# Designing a minibinder against a Crenobacter HemN C-terminal domain-containing protein

Target sequence: MPYFVDTLIAGQQRPDEATRLRRQKFTLALLEALDECAVHGMPATLFINACTPYGLRPPDAERFLAELTGQGLIAACEGTLKITLAGQHQRAQLAAHLS

Starting minibinder: MEEEEERREEREDRRLERFAERIFERYSDERTERYAEIIGVAGYRLLRRIERVFDNDDDEIKDIAEDIILYYILNSMKSS

A model of the two together, with the target as the first chain:
């Protein structure tokens, strides 16, 4: 099991505080970027491939996006990521919590 | 120290300016330039946030990631 999956996408056991915090920060980073893209959205391939140099492989990035989509925080249309109303609420909550 | 944070902010500002210049060099049309600037700046700021999540401040990695952003901005405009 890759250590990175436990620190970023804690989908299995009870993640420790550091793992949960990193996931929250990563989620906030994406939601803020999508908010800044407004009506344009962000190409999913841009996010997936821009993360690769930092060690997040494309299958893991795709799993992360699928998780956020399943939570209703983002939507994908024709390869473009957009933040939802629920995502905006979560962005505000995370921004307040992490400040 | 506050001096070190100030120098870091200056480096990041200069890096953003150079990145924006690369966008302008590739997109001379005002409408296309505005789209590329919005998506490009958002992508750049995403990378800075990700760098802090991964605790990675390597200039070579930043260069590679910025090239990737520009590449996929161009591809998205050809698709739309």

Nothing here is measured in an assay: all structures and effects on binding are a model's predictions.

## 1. V53Q, F54Y and K62R

With V53Q, F54Y and K62R, this candidate is predicted to bind far worse than the starting design, which is our template, the best design so far. In the template, binder Val53 and Phe54 on helix 2 cover target Phe26 and its neighbours, while binder Lys62 on helix 3 only grazes target Tyr54. Added polarity may suit this aromatic patch poorly, but the candidate cannot be placed reliably, so the cause is uncertain.

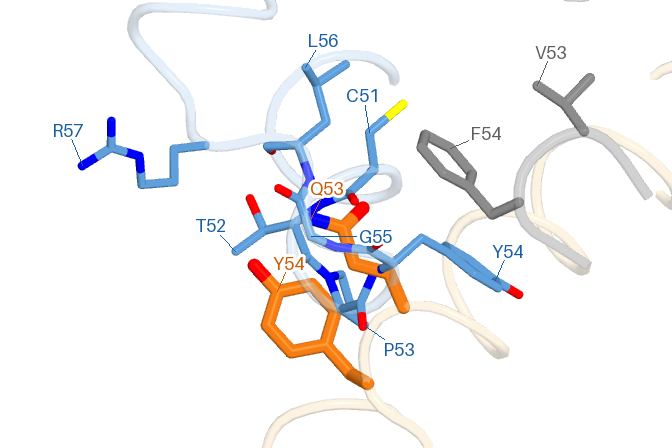
F54Y and V53Q, overlaid on the template's pose, with old side chains gray, new ones orange and target residues, including Pro53 and Tyr54, blue. These views use one predicted model apiece and draw its polar contacts as dashes; the description keeps to bonds found in a majority of the models.

## 2. I39W

I39W is predicted to impair binding. On helix 2, binder Ile39 rests against target Cys37; tryptophan instead reaches target Pro43 and hydrogen-bonds to the backbone of target Gly41. Meanwhile, binder Tyr72 loses its hydrogen bond to target Asn49, among other shifts. The bulky ring may gain its contacts at the expense of helix 3.

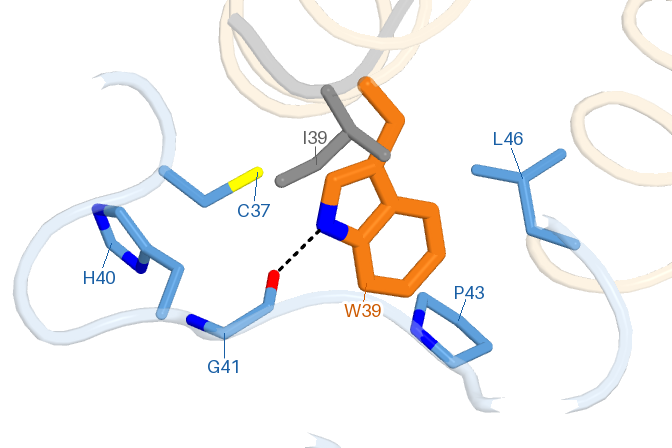
I39W beside target Cys37, Gly41 and Pro43.

## 3. E51I, F54W and S76Y

Predicted affinity is far lower with E51I, F54W and S76Y. Isoleucine cannot keep binder Glu51's hydrogen bond to target Tyr54. The other edits add bulk where binder Phe54 meets target Phe4, Phe26 and Tyr54, and where binder Ser76 brushes target Pro43. No dependable pose emerges to distinguish crowding from the lost bond.

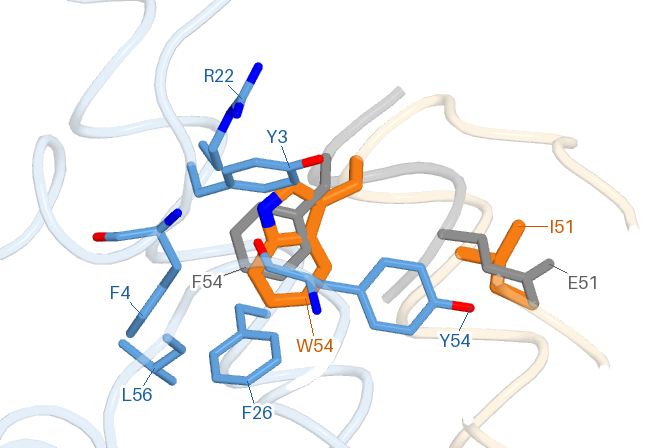
F54W and E51I with target Phe4, Phe26 and Tyr54.

## 4. I61L, I64L and I68L

The candidate carrying I61L, I64L and I68L is a much poorer predicted binder. The template's three isoleucines line helix 3 and surround target Pro53; with leucines, the binder's placement becomes uncertain. Leucine is similarly hydrophobic but branches farther from the backbone, so shape probably matters somewhere along this row.

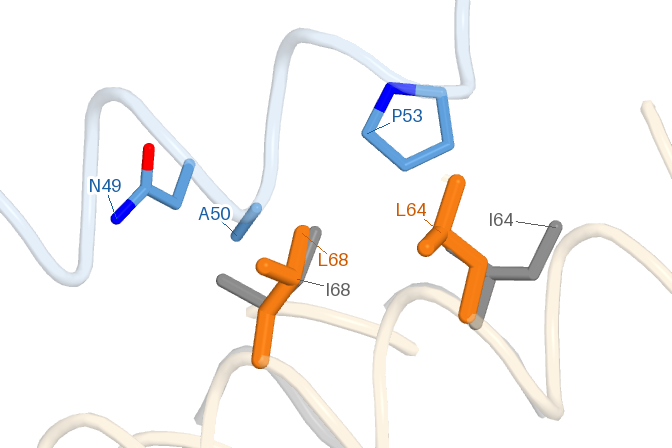
I68L and I64L with target Asn49, Ala50 and Pro53.

## 5. I39K, F54Y and Y72F

Together, I39K, F54Y and Y72F underperform badly in silico. They bring a charge beside target Cys37, add a hydroxyl at the target's aromatic patch, and remove the hydroxyl from binder Tyr72, a hydrogen-bond partner of target Asn49. Any of these could contribute, and the modelled complex is too uncertain to tell.

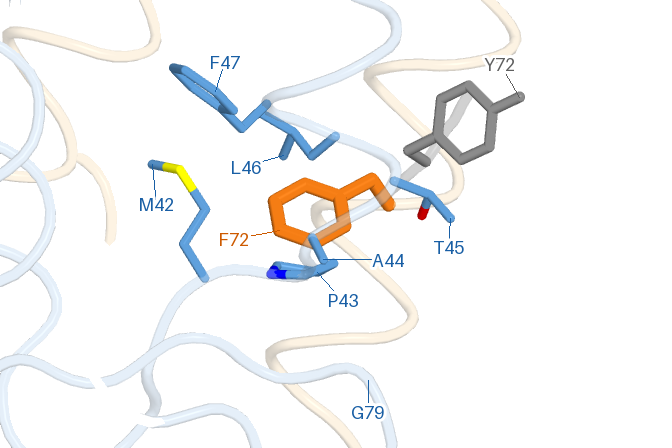
Y72F, overlaid on the template's pose, near target Thr45 and Leu46.

## 6. V53L

V53L leaves predicted affinity essentially unchanged. Like the valine, binder Leu53 lies against target Lys25 and Phe26. Its extra carbon finds no new partner, and the edit is not kept.

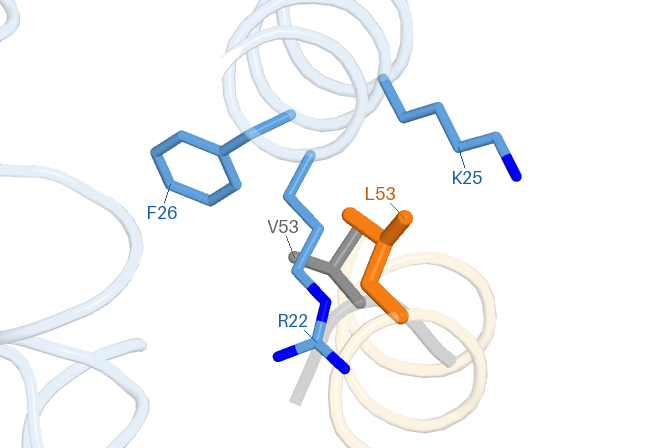
V53L beside target Arg22, Lys25 and Phe26.

## 7. Y35I and V53I

Y35I with V53I gives a better predicted binder, which becomes the template. On helix 2, binder Ile35 keeps the tyrosine's contact with target His40. Binder Ile53 retains target Lys25 and Phe26 and also reaches target Arg22. Extending valine while preserving its branching may help, although neither edit is tested alone.

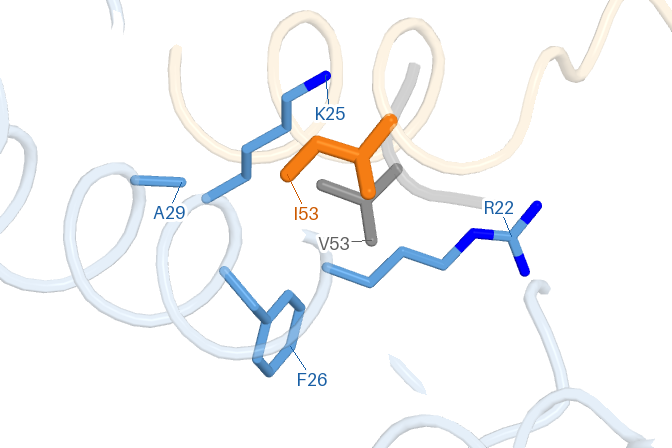
V53I with target Arg22, Lys25, Phe26 and Ala29.

## 8. I39L, R45F and Y72F

I39L, R45F and Y72F are predicted to impair binding severely. In the template, binder Ile39 touches target His40, binder Arg45 skims target Glu36, and binder Tyr72 hydrogen-bonds to target Asn49. The candidate has no trustworthy pose. Sharing Y72F with candidate 5 makes the missing hydroxyl a suspect, without isolating it.

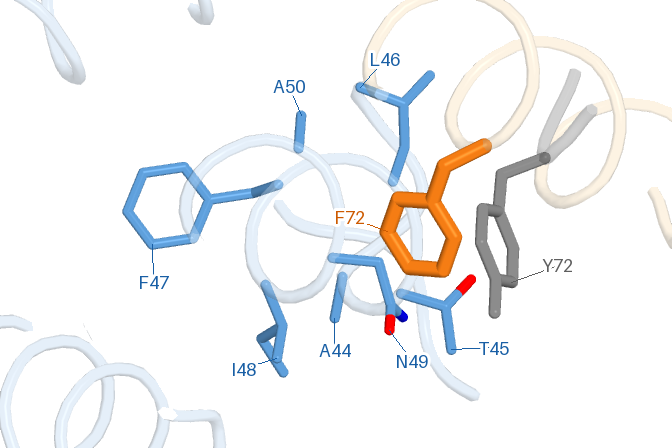
Y72F, overlaid on the template's pose, near target Thr45, Leu46 and Asn49.

## 9. I35Y, I50L and E51A

Combining I35Y, I50L and E51A lowers predicted affinity sharply. Binder Tyr35 still meets target His40, and binder Leu50 adds a contact with target Cys51. However, binder Ala51 cannot hydrogen-bond to target Tyr54, and helix 3 loses some contacts with target Ala50, Pro53 and Tyr54. The bond may help seat this whole region.

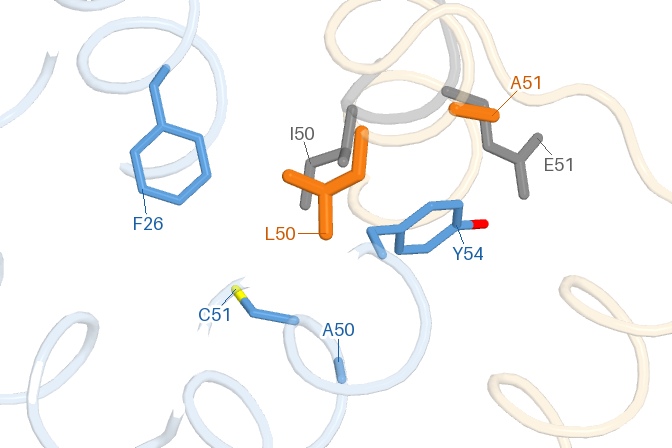
I50L and E51A with target Phe26, Cys51 and Tyr54.

## 10. L47V

The L47V candidate outperforms the template in silico and replaces it. Binder Leu47, on helix 2, touches target Ala50 and Tyr54, whereas valine touches only the tyrosine. The contacts alone do not explain the gain; perhaps a shorter side chain fits more easily.

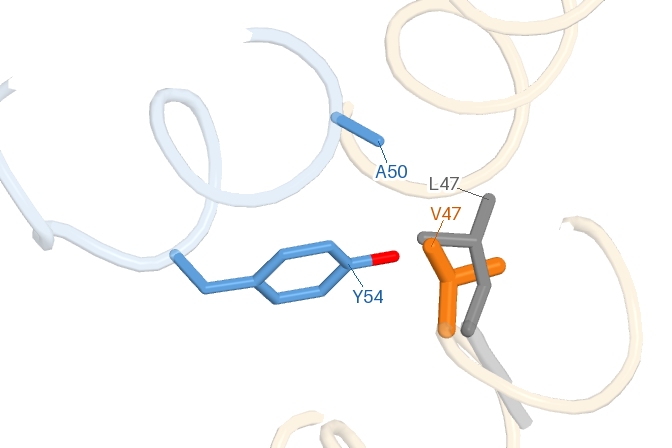
L47V beside target Ala50 and Tyr54.

## 11. G43I

With G43I, the design is predicted to bind far worse. Binder Gly43 on helix 2 scarcely reaches the target, while isoleucine presses against target Met42, Leu46, Phe47 and Ala50. Although contacts also form elsewhere, binder Ile68, Tyr72 and Ser76 lose some of theirs. The new side chain may act as a wedge where glycine allows a close approach.

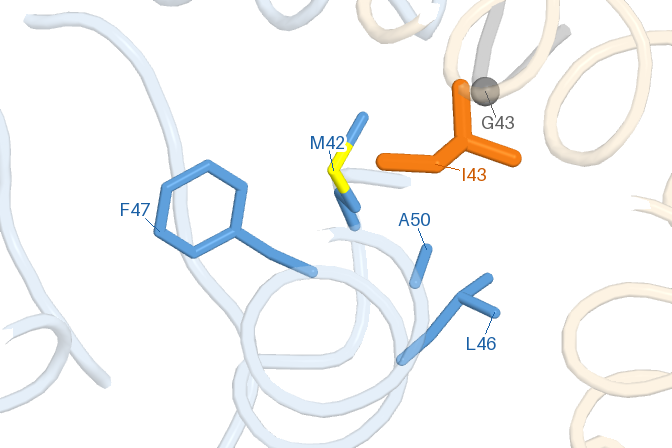
G43I among target Met42, Leu46, Phe47 and Ala50.

## 12. L46E

L46E makes a far poorer predicted binder. Binder Leu46 on helix 2 nestles among target Ala29, Ala33 and Phe47; with glutamate, no convincing complex is found. The likely reason is the cost of stripping water from a charged group to bury it against nonpolar side chains.

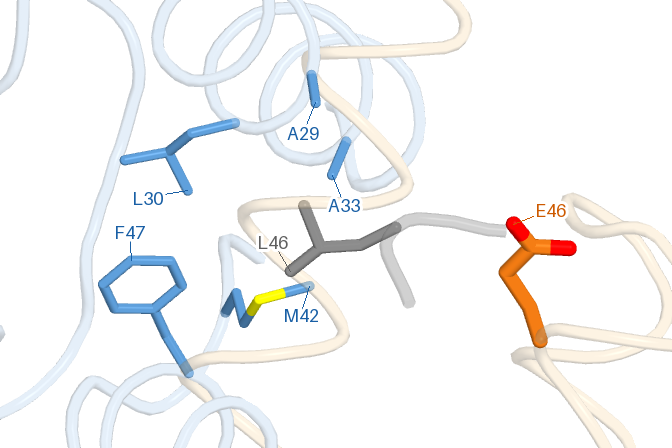
L46E, overlaid on the template's pose, near target Ala29, Ala33 and Phe47.

## 13. R26N, G43I and E51A

Predicted affinity is much lower after R26N, G43I and E51A. Binder position 26, on helix 1, has no lasting target contact either way. Binder Ile43 again pushes against target Leu46 and its neighbours. The hydrogen bond to target Tyr54 disappears, as does binder Arg49's salt bridge to target Glu36. Candidate 11 suggests that G43I alone could account for a large loss.

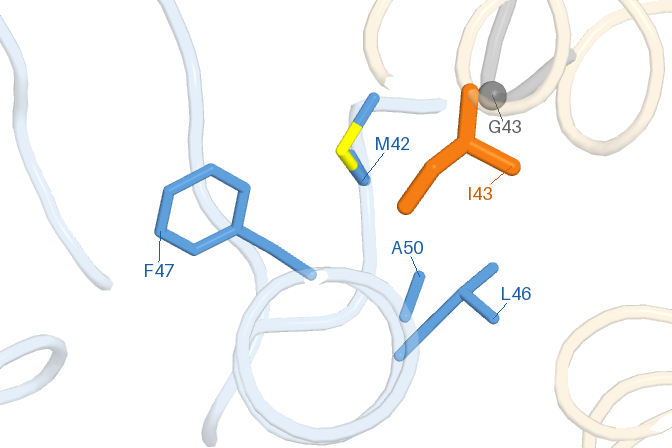
G43I with target Met42, Leu46, Phe47 and Ala50.

## 14. I38L, I39D and E51N

The candidate with I38L, I39D and E51N underperforms by a wide margin in silico. In the template, binder Ile38 and Ile39 cover target Cys37 and His40, and binder Glu51 bonds to target Tyr54. Now the binder sits differently, and none of the three replacements engages the target consistently. Disturbing two separate patches together may explain the move.

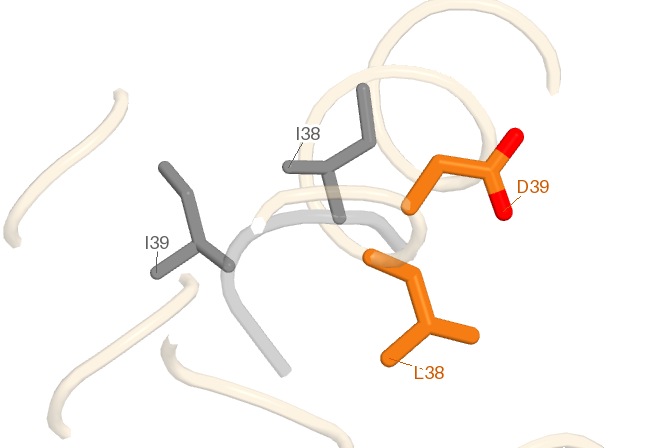
I39D and I38L, with the old binder overlaid on the new pose and no target residue near enough to draw.

## 15. I35V

I35V is predicted to make no appreciable difference to binding and is not kept. Binder Val35 still reaches target His40, although binder Ile73 loses touch with target Leu46. A smaller branched side chain appears sufficient here.

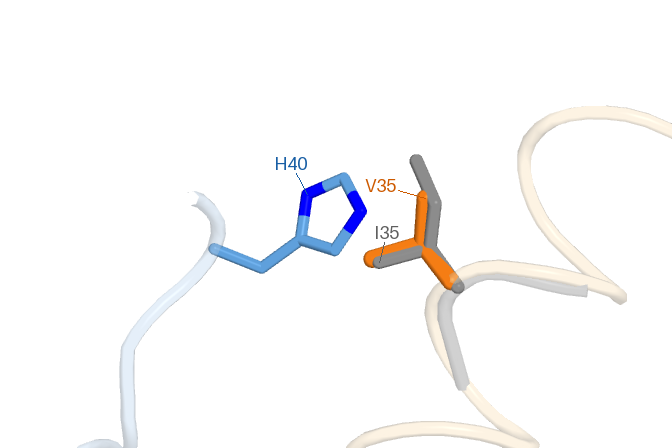
I35V beside target His40.

## 16. I50L

With I50L alone, the candidate is predicted to bind about as well as the template, which stays. Binder Leu50 keeps target Phe26 and Tyr54 and adds target Cys51. Binder Phe54 gains aromatic contacts, while binder Ile68 loses target Ala50. This apparently even trade points to E51A, I35Y or the combination as the problem in candidate 9.

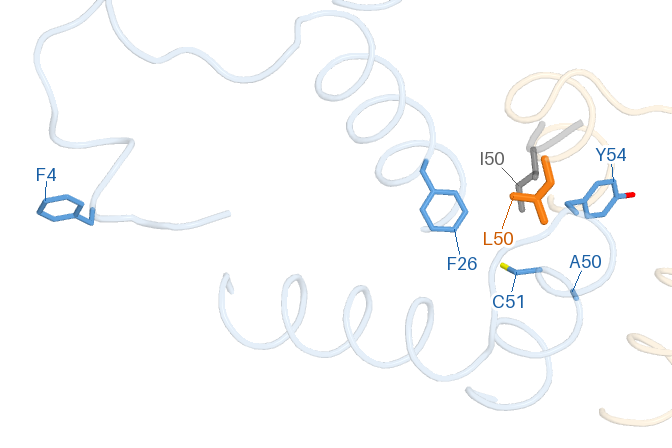
I50L among target Phe26, Cys51 and Tyr54.

## 17. R48E

R48E is roughly neutral in silico and is not carried forward. Binder Arg48 on helix 2 only brushes target Tyr54, and glutamate makes no persistent contact. The charge reversal is probably tolerated because the position is peripheral.

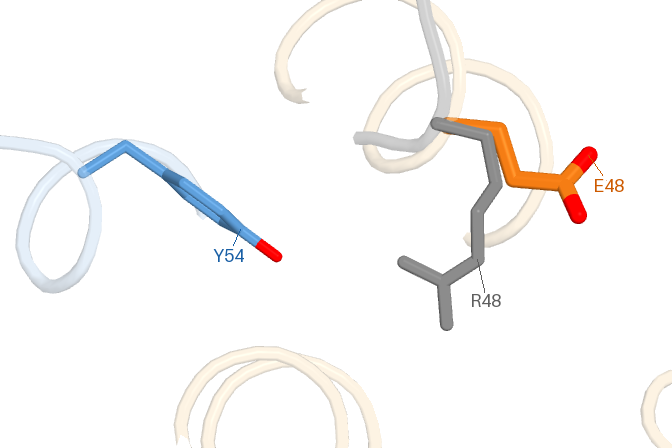
R48E near target Tyr54.

## 18. E51V and Y72N

E51V and Y72N are predicted to impair binding greatly. Binder Val51 touches target Tyr54 without the hydrogen bond. Binder Asn72 hydrogen-bonds to target Thr45 and Asn49 but lacks tyrosine's broad ring, and binder Ile64 and Ile68 lose contact with target Pro53 and Ala50, respectively. The new polar contact apparently cannot offset these losses, though either edit could be responsible.

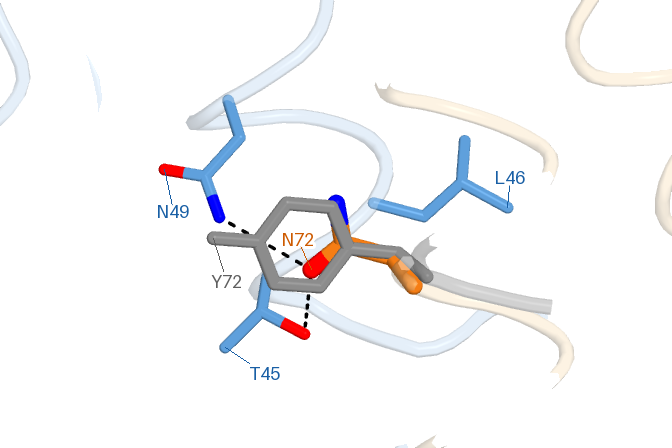
Y72N with target Thr45, Leu46 and Asn49.

## 19. Y27F, V41T and D55G

Predicted affinity is higher with Y27F, V41T and D55G, and all three are kept. Binder positions 27 and 55 lie in loops and 41 in helix 2. None contacts the target consistently before or after, so the contacts do not explain the gain. An effect on the binder's own fold is possible.

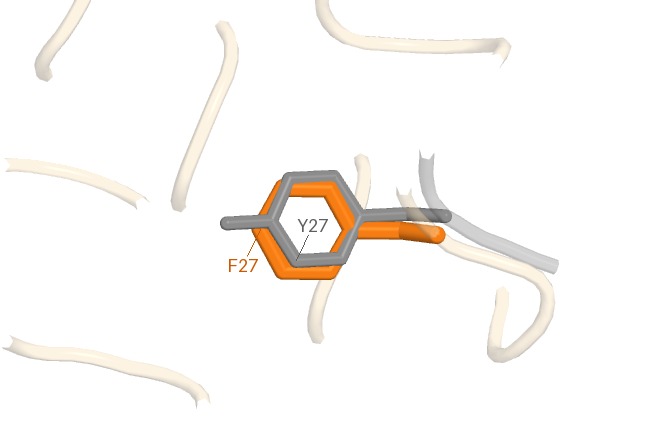
Y27F, with no target residue near enough to draw.

## What this target wants from a binder

Candidate 19 is the best design overall, predicted to bind far better than the start. It carries Y27F, Y35I, V41T, L47V, V53I and D55G.

Final sequence: MEEEEERREEREDRRLERFAERIFERFSDERTERIAEIIGTAGYRLVRRIERIFGNDDDEIKDIAEDIILYYILNSMKSS

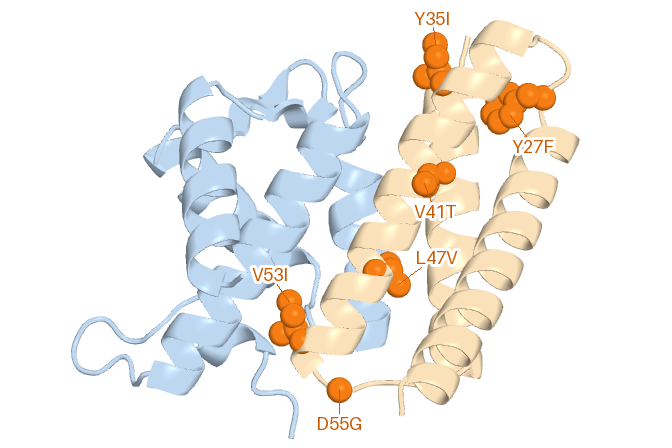
The final complex, with the target pale blue, the binder pale orange and side chains that differ from the start as orange spheres.

The predictions favor a closely fitted, mostly hydrophobic face on helices 2 and 3. On helix 2, branched nonpolar residues at 35, 38 and 39 surround target His40, and binder Leu46 covers target Ala29, Ala33 and Phe47. Binder Ile50 (or leucine), Ile53 and Phe54 meet the target's aromatic patch. Small residues are favored in the middle of this helix: glycine at 43 and valine at 47. On helix 3, isoleucines at 61, 64 and 68 enclose target Pro53.

The favored designs also keep specific polar partners. Binder Glu51 hydrogen-bonds to target Tyr54 and binder Tyr72 to target Asn49, though neither is edited alone. Binder Arg49, never edited, forms salt bridges with target Glu32 and Glu36.

The predictions argue most directly against bulk at binder positions 39 and 43 and a negative charge at 46. Combined edits also caution against replacing binder Glu51, Phe54, Tyr72 or the isoleucines around target Pro53. Extra contacts seem to help only when the rest of the interface stays seated.